# Substitutions in a minibinder against the pyrimidine 5'-nucleotidase YjjG

The target was the pyrimidine 5'-nucleotidase YjjG from Legionellaceae, and the sequence used may represent a single domain of the protein.

Target sequence: MPYQVILFDLDDTLIDFTYSQRMGLINIYKKFYSKVEYTLFEHLYKEINTCLWNQVGSEKNSLMPSDVRLLRFVQLNQKLSCSTPVEVIADEYDINLCIHAHWIPNVRTAIEFLHQKGHILGIITNGFIEAQGEKRQRLQLNNWFDCYIVSDEVGVAKPNIEIFNIAIQEITSKRKQVIEKNSMLMVGDSIISDGYGAKNFGIDYCFINNRSLNNESSELPIRYTISSVAHLPACIGYQTEYMNYIKSRKTSDEVLI

Starting minibinder, 63 residues: SPKYDVPQSQLDRLAELAAGLNDRNRERVLRSVERMASKGGPELYDQIVEEKRREVERYLAEQ

Folding the sequences together gives this model.
Amino acid sequence: MPYQVILFDLDDTLIDFTYSQRMGLINIYKKFYSKVEYTLFEHLYKEINTCLWNQVGSEKNSLMPSDVRLLRFVQLNQKLSCSTPVEVIADEYDINLCIHAHWIPNVRTAIEFLHQKGHILGIITNGFIEAQGEKRQRLQLNNWFDCYIVSDEVGVAKPNIEIFNIAIQEITSKRKQVIEKNSMLMVGDSIISDGYGAKNFGIDYCFINNRSLNNESSELPIRYTISSVAHLPACIGYQTEYMNYIKSRKTSDEVLI
Amino acid sequence: SPKYDVPQSQLDRLAELAAGLNDRNRERVLRSVERMASKGGPELYDQIVEEKRREVERYLAEQ
């Protein structure tokens, strides 16, 4: 059996965060920022948000995700002369991220298969409870995942190895099982947080290249590169078994009239 | 970019408001102010502290 433990990022790895972000931005734009053009609002938000997220978890005094939750709107409001209290905007945005949370196509099927094969599955997300807490319940993630580590809850963020230690401690405690690092895989779409987190912790990394990003400048050892978690079972050696699993589910679904 | 020191009066006020939080939430809030101050720059500082004060009030209401 390849890999005893498979750890996953959440946003844009398991769920379509890009869509949820677009819907959330449209909503807060209409409510709080409609006096400016949408394209200016969206551009400034994405520029600010990217800059702040790049400062998460990499150094002493680096930002935590809950800092980004507020600071992005502090900076955006100053640039756009918006006087709405930032926490009002952040709360509205977080609600919209949660209500639009949904699985990337075919990813749930891949997770179900890996779970049935006996893989221990976990989630490590750089996020905050206001957004990530409801996603867990809404998507029924406890059906498949042994741990759900939110960086703000534990006080450290990827790529810091301590968040990986916390995940393994939770899995080890729950399963009463020793986990070897050479039997572990980290799966995620962020080179900076997931890739360097995996490298620093000493585990294999599967890069989810869902945006066709070029990683030629990366010095990171990447074990696998795939466009979606939907391809993970085939990628790690289950191609025939996984195709048979998919086929049997379609037959069962057709019988369940 | 240059770091901006929080005026002691604002730190004292935030610490007083945070006193009713459990130890976990108190540490999160105070450390968050420190991190945001180092990144936000002096022109945003008063707004950063004001937003944290509101967050503390919400946590107190939920506890």
């Amino acid at each position: 059996m390849p890999y005893q433990v498979i750890l996953f990022d959440l946003d844009d790895t398991l769920i379509d965060f890009t869509y949820s972000q677009r819907m959330g931005l449209i909503n807060i734009y209409k409510k709080f920022y409609s006096k400016v053009e949408y394209t200016l609002f969206e551009h400034l938000y994405k520029e600010i948000n990217t800059c702040l997220w790049n400062q998460v978890g990499s150094e002493k005094n680096s930002l935590m995700p809950s800092d980004v939750r507020l600071l992005r709107f502090v900076q955006l409001n100053q640039k756009l002369s918006c006087s709405t209290p930032v926490e009002v905007i952040a709360d509205e945005y977080d609600i919209n991220l949660c209500i639009h949370a949904h699985w990337i196509p075919n990813v749930r099927t891949a997770i179900e298969f890996l779970h049935q094969k006996g893989h221990i599955l976990g989630i490590i997300t750089n996020g905050f409870i206001e957004a990530q807490g409801e996603k867990r319940q809404r998507l029924q993630l406890n059906n498949w995942f042994d741990c759900y580590i939110v960086s703000d809850e534990v006080g450290v963020a990827k790529p810091n190895i301590e968040i990986f230690n916390i995940a393994i401690q939770e899995i080890t405690s729950k399963r009463k099982q020793v986990i070897e690092k050479n039997s572990m895989l980290m799966v995620g779409d962020s080179i900076i947080s997931d890739g360097y987190g995996a490298k620093n912790f000493g585990i294999d990394y599967c890069f989810i290249n869902n945006r066709s990003l070029n990683n030629e400048s990366s010095e990171l050892p990447i074990r696998y590169t795939i466009s979606s978690v939907a391809h993970l079972p085939a990628c790690i050696g289950y191609q025939t078994e996984y195709m048979n699993y998919i086929k049997s589910r379609k037959t069962s679904d057709e019988v369940l009239i | 970019s240059p770091k901006y020191d929080v005026p002691q009066s604002q730190l004292d006020r935030l610490a007083e408001l945070a006193a009713g939080l459990n130890d976990r939430n108190r540490e999160r809030v105070l450390r968050s102010v420190e991190r945001m101050a180092s990144k936000g720059g002096p022109e945003l500082y008063d707004q950063i502290v004001e937003e944290k004060r509101r967050e503390v009030e919400r946590y107190l209401a939920e506890q």

The site centred on a helical surface of the target formed by D67, L70, L71, V74, Q75 and Q78. Around it lay Q55 and the loop from N61 to M64, the stretch from P85 to E87, and the acidic pair D152 and E153. The binder met this mixture of hydrophobic and negatively charged groups with its second and third helices.

All structures and outcomes described here were computed, by predicting each complex and scoring its interface, and none was measured. Each trial made one substitution in the reference, meaning the best design up to that point, which at first was the starting design.

## 1. R58H

R58H was predicted to be harmful. In the reference, R58 on the binder's third helix formed salt bridges with target E87 and D91, although it also lay near the positive charge of target R69. Histidine is shorter and mostly uncharged, so it probably could not maintain those bridges. The variant could not be placed reliably on the target, leaving that explanation unconfirmed.

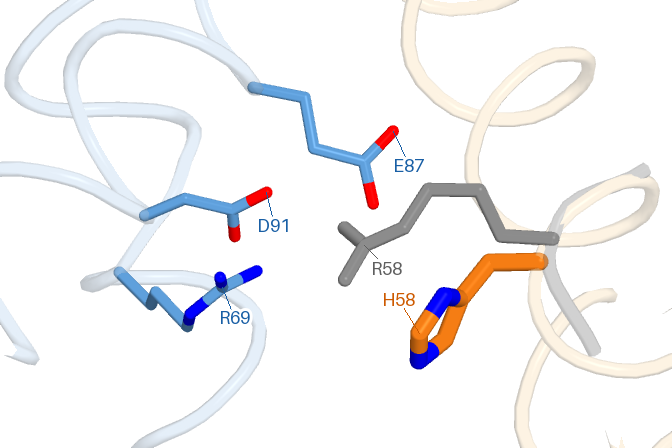
Binder R58H is overlaid on the reference pose near target R69, E87 and D91, with the old side chain in gray, the new one in orange and target residues in blue. Dashes in these pictures mark polar contacts in a single prediction; a bond that most other predictions lack is treated as absent in the text.

## 2. E51D

The E51D variant was inferior by the score. Binder E51, on the third helix, had hydrogen-bonded to the backbone of target V86 and E87 while resting against V86. Aspartate keeps the charge but is shorter by one methylene, which may have cost both reach and nonpolar contact. The prediction gave no dependable binding arrangement in which to check this.

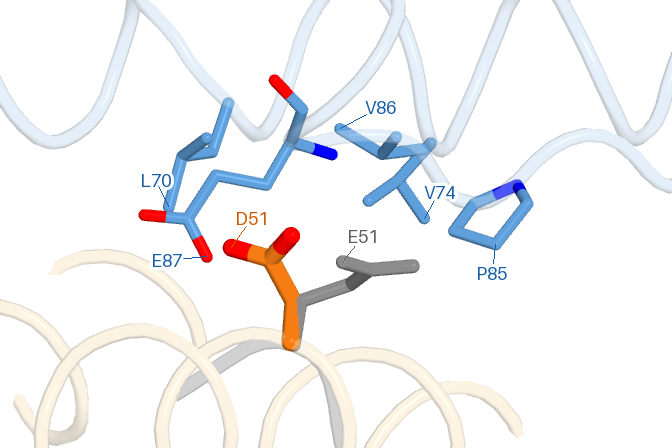
Binder E51D is superimposed on the reference pose beside target L70, V74, P85, V86 and E87.

## 3. R28I

The prediction for R28I was deleterious. From the second helix, binder R28 had lain against target E153 and donated hydrogen bonds to the backbone of D152 and E153. Isoleucine has neither a side-chain donor nor a positive charge to offer this acidic patch. That mismatch is a plausible cause, though the variant's position on the target was uncertain.

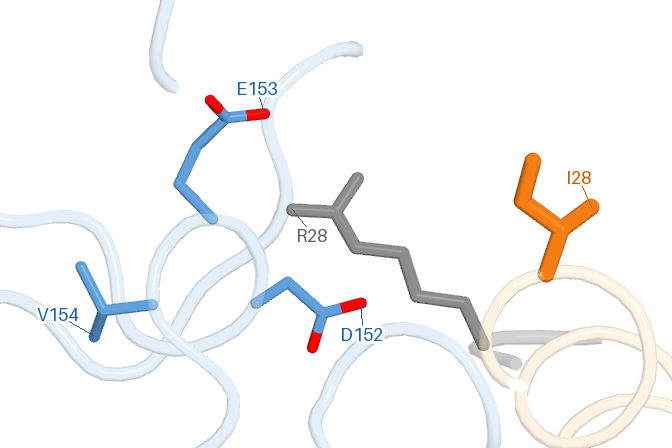
Binder R28I is shown in the reference pose with target D152, E153 and V154.

## 4. Q47Y

Q47Y also scored as inferior to the reference. Binder Q47, on the third helix, had made contact with target V74. A tyrosine could in principle cover more of a valine, but its rigid ring may have been too bulky for the space used by the flexible glutamine. No trustworthy placement emerged to show what the ring did.

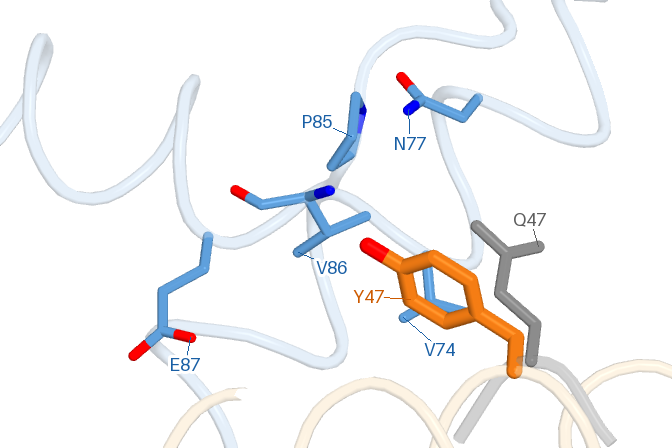
Binder Q47Y is laid over the reference pose near target V74, N77, P85, V86 and E87.

## 5. R35V

R35V was predicted to be deleterious. Binder R35 had served two purposes on the second helix, lying along target L63, M64 and D67 and forming a salt bridge with D67. A short, neutral valine would be expected to lose the bridge and much of the packing, and it is also less favorable in a helix. The modelled complex was too uncertain for new contacts to be assigned.

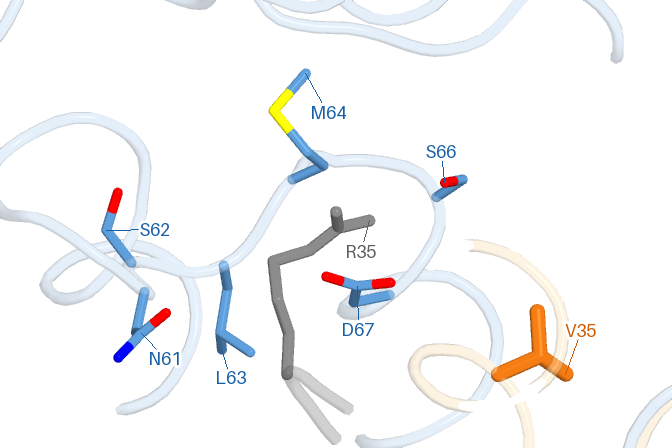
Binder R35V is overlaid on the reference pose beside the target loop from N61 to M64, with S66 and D67.

## 6. Y59R

By the score, Y59R was inferior, and the starting design remained the reference. Binder Y59, late in the third helix, had only grazed target E130, and the arginine variant had no well-defined position on the target. The loss of so marginal a contact does not explain the result.

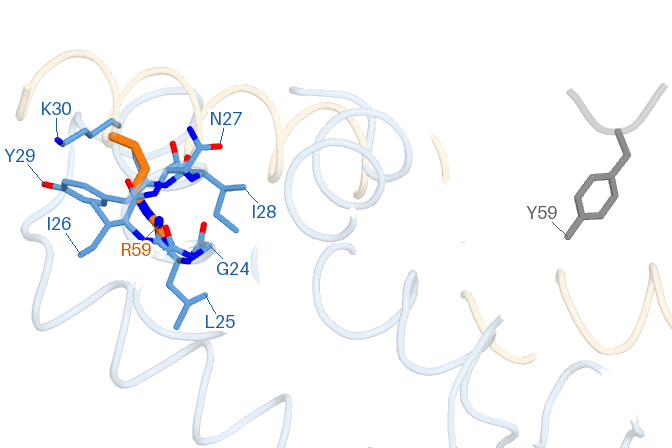
Binder Y59R is superimposed on the reference pose, with target residues M23 through K30 drawn.

## 7. Y59L

Y59L was far superior by the score and became the reference. The leucine made no consistent contact with the target, giving up the tyrosine's faint touch on target E130. Elsewhere, binder R28 gained a salt bridge with target D152.

The benefit therefore seems to have been indirect. Leucine may have improved the packing of the binder's third helix or the way the whole binder sat on the site. Removing the tyrosine was evidently not enough in itself, since arginine at the same position had been unfavorable.

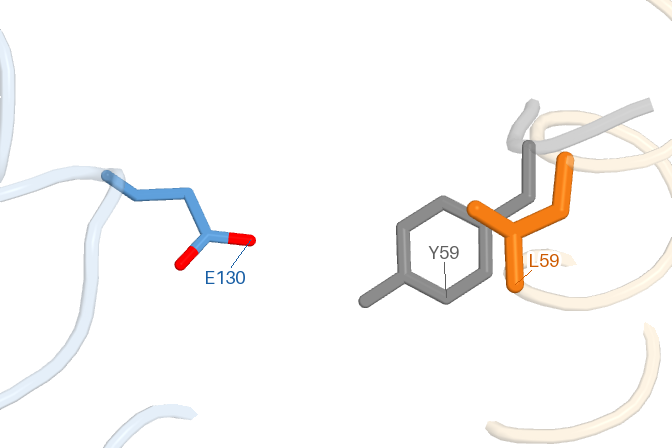
Binder Y59L is shown with target E130.

## 8. K39A

K39A was predicted to be beneficial and was carried forward with Y59L. Binder K39, on the second helix, had lain against target Q55 and L63, whereas alanine touched only L63. The contact between binder Q47 and target V74 also disappeared.

These losses do not account for an improvement. One possibility is that alanine, which strongly favors helices, kept the useful contact with L63 without the cost of confining a long, charged side chain.

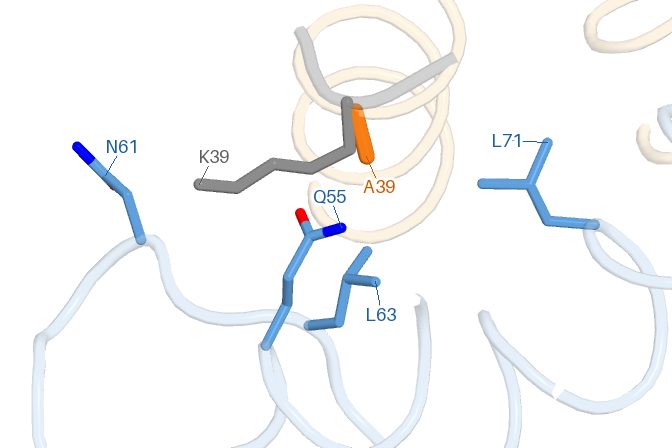
Binder K39A is shown among target Q55, N61, L63 and L71.

## 9. E51V

E51V was predicted to be very helpful, making Y59L+K39A+E51V the reference. Binder E51 had hydrogen-bonded to the backbone of target V86 and E87, but this held its carboxylate near that of E87. Valine gave up those bonds, kept the contact with V86 and added one with target L70. Nearby, binder R54 left target P85 to lie against E87 and form a salt bridge with it.

The likely reading is that a compact hydrophobic group suited the space between L70 and V86, while removal of the negative charge made E87 a better partner for R54. This also fits the poor result of E51D, which shortened the side chain but kept its charge. The packing and charge effects arose together, so their shares could not be separated.

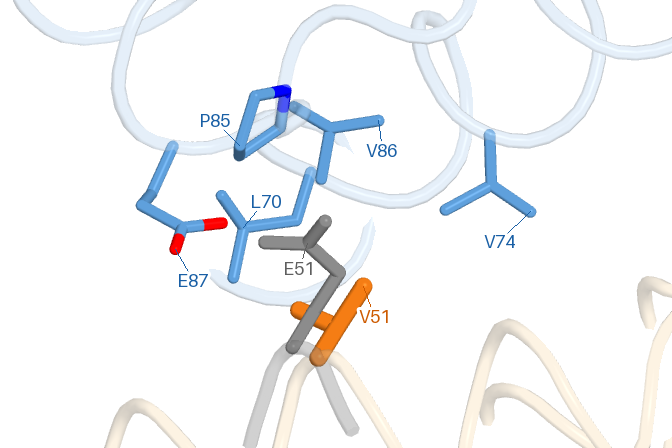
Binder E51V is shown with target L70, V74, P85, V86 and E87.

## 10. G40A

G40A was predicted to be neutral, and the reference kept its glycine. On the binder's second helix, G40 had only brushed target L71 and Q75, while the added methyl group settled against L71. There appeared to be room for alanine, but the extra contact brought no clear advantage.

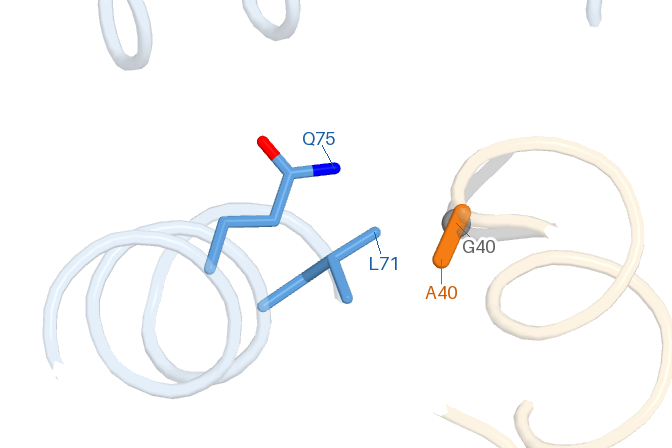
Binder G40A is shown next to target L71 and Q75.

## 11. M36F

The M36F variant was far inferior by the score. Binder M36, on the second helix, had fitted against target D67 and L71 in the middle of the site. Methionine is unbranched and can bend to follow a surface, whereas a broad phenyl ring may have prevented the helices from seating closely. This remains an inference, because the variant could not be positioned with confidence.

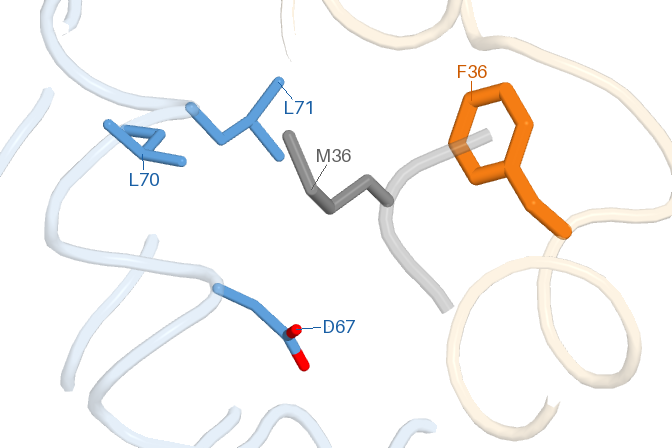
Binder M36F is laid over the reference pose against target D67, L70 and L71.

## 12. M36Y

M36Y was predicted to be strongly deleterious. The tyrosine retained the methionine's contacts with target D67 and L71, reached L70 as well, and hydrogen-bonded to the backbone of D67. The contacts alone would thus have suggested a gain. With both aromatic substitutions faring so poorly, the size or rigidity of the ring is the more likely problem, perhaps through strain on the surrounding interface.

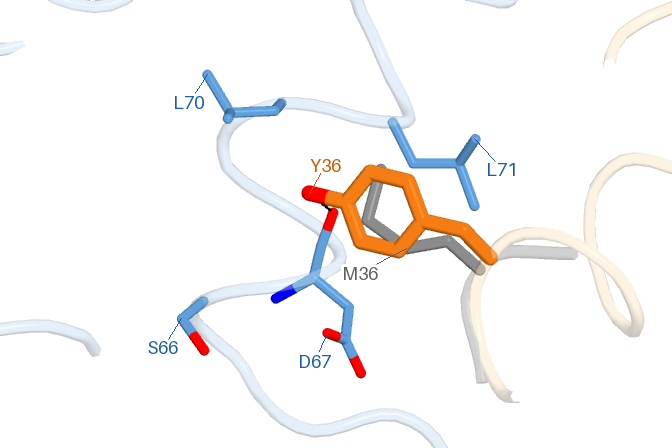
Binder M36Y is shown with target S66, D67, L70 and L71.

## 13. V51F

V51F scored as greatly inferior to the reference. Binder V51 had sat against target L70 and V86, and phenylalanine touched both while extending to V74. As at binder position 36, wider contact did not mean a better predicted interface. The space probably suited a small hydrophobic group, and accommodating a ring may have disturbed the fit of the third helix.

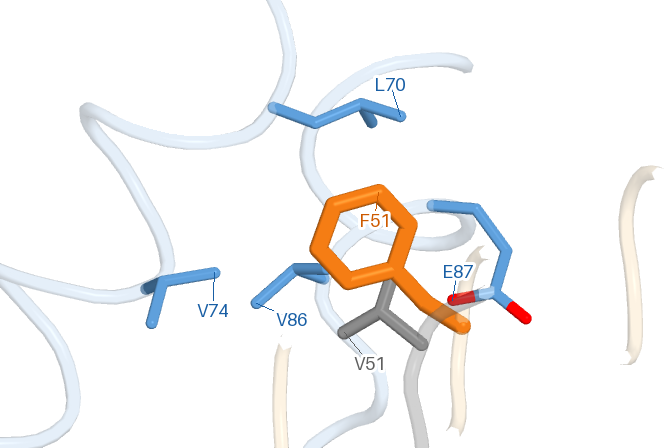
Binder V51F is shown beside target L70, V74, V86 and E87.

## 14. R54F

R54F was predicted to be harmful. Binder R54, on the third helix, had both rested against target E87 and formed a salt bridge with it. Phenylalanine preserved the contact but could not pair with the charge. This suggests that the value of the arginine lay largely in its positive charge, for which a nonpolar ring beside a carboxylate was a poor replacement.

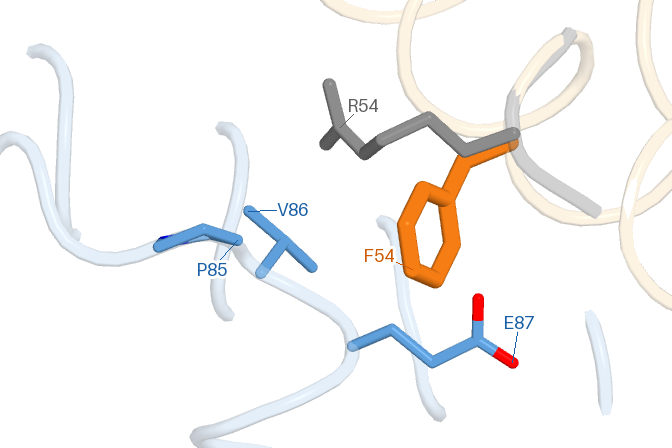
Binder R54F is shown near target P85, V86 and E87.

## 15. K52N

The K52N variant was inferior by the score. Binder K52, on the third helix, had made only glancing contact with target L70, and asparagine made no persistent contact with the target. So small a change at the interface explains little. Asparagine is less favorable in helices than lysine and may have weakened the segment carrying binder V51 and R54.

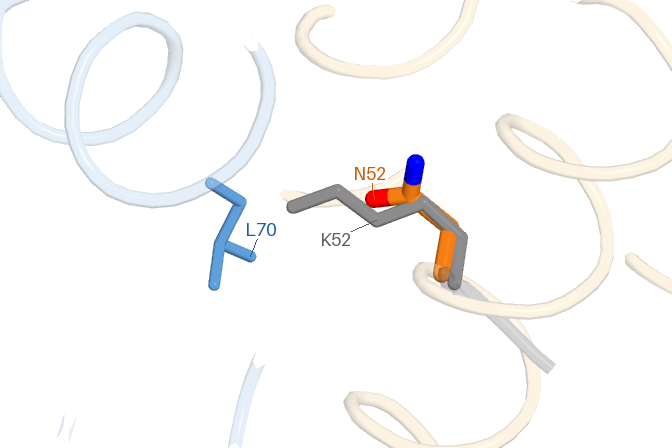
Binder K52N is shown with target L70.

## The best design and what the target favors

The highest-ranked design was Y59L+K39A+E51V, the reference since trial 9. It was far superior to the starting design by the score, and its interface was predicted with confidence.

Final sequence: SPKYDVPQSQLDRLAELAAGLNDRNRERVLRSVERMASAGGPELYDQIVEVKRREVERLLAEQ

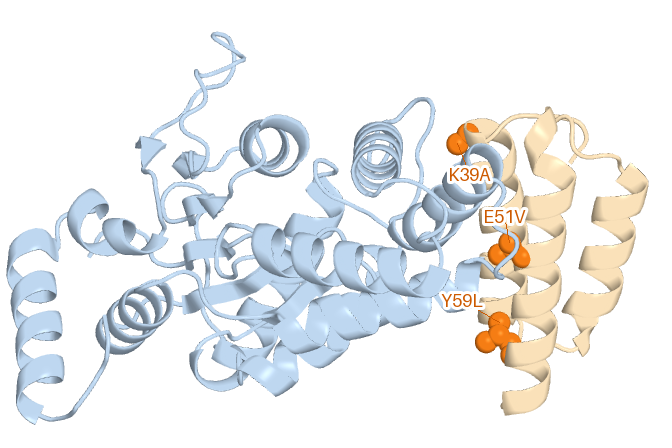
The whole final complex is shown with the target in pale blue, the binder in pale orange and the substituted binder side chains A39, V51 and L59 as orange spheres.

The predictions favored a hydrophobic centre built from aliphatic or flexible side chains. Binder M36 lay against target D67 and L71, and binder V51 against target L70 and V86. Methionine was preferred to either aromatic residue at position 36, and valine to both acids and phenylalanine at position 51. Binder I48 on target L71 and binder L44 on target V74, Q75 and Q78 completed this surface, although neither was varied.

Around that centre, the predictions favored arginines facing the target's acids: binder R28 with target D152, R35 with D67, and R54 with E87. Each nonpolar replacement tried at these positions was unfavorable. Hydrogen bonds also joined binder R24 to the backbone of target E153, binder S32 to target D67, and binder Q47 to target Q78. At the margins of the binder, alanine was preferred at position 39, lysine at 52, arginine at 58 and leucine at 59, although the last three had no steady target contact in the final model.

On this evidence, a binder for this site should avoid aromatic rings at positions 36, 47, 51 and 54, a negative charge at position 51 beside target E87, and the loss of the arginines that pair with the target's acids. The predictions rewarded side chains of suitable size and charge more consistently than those that simply touched more of the target.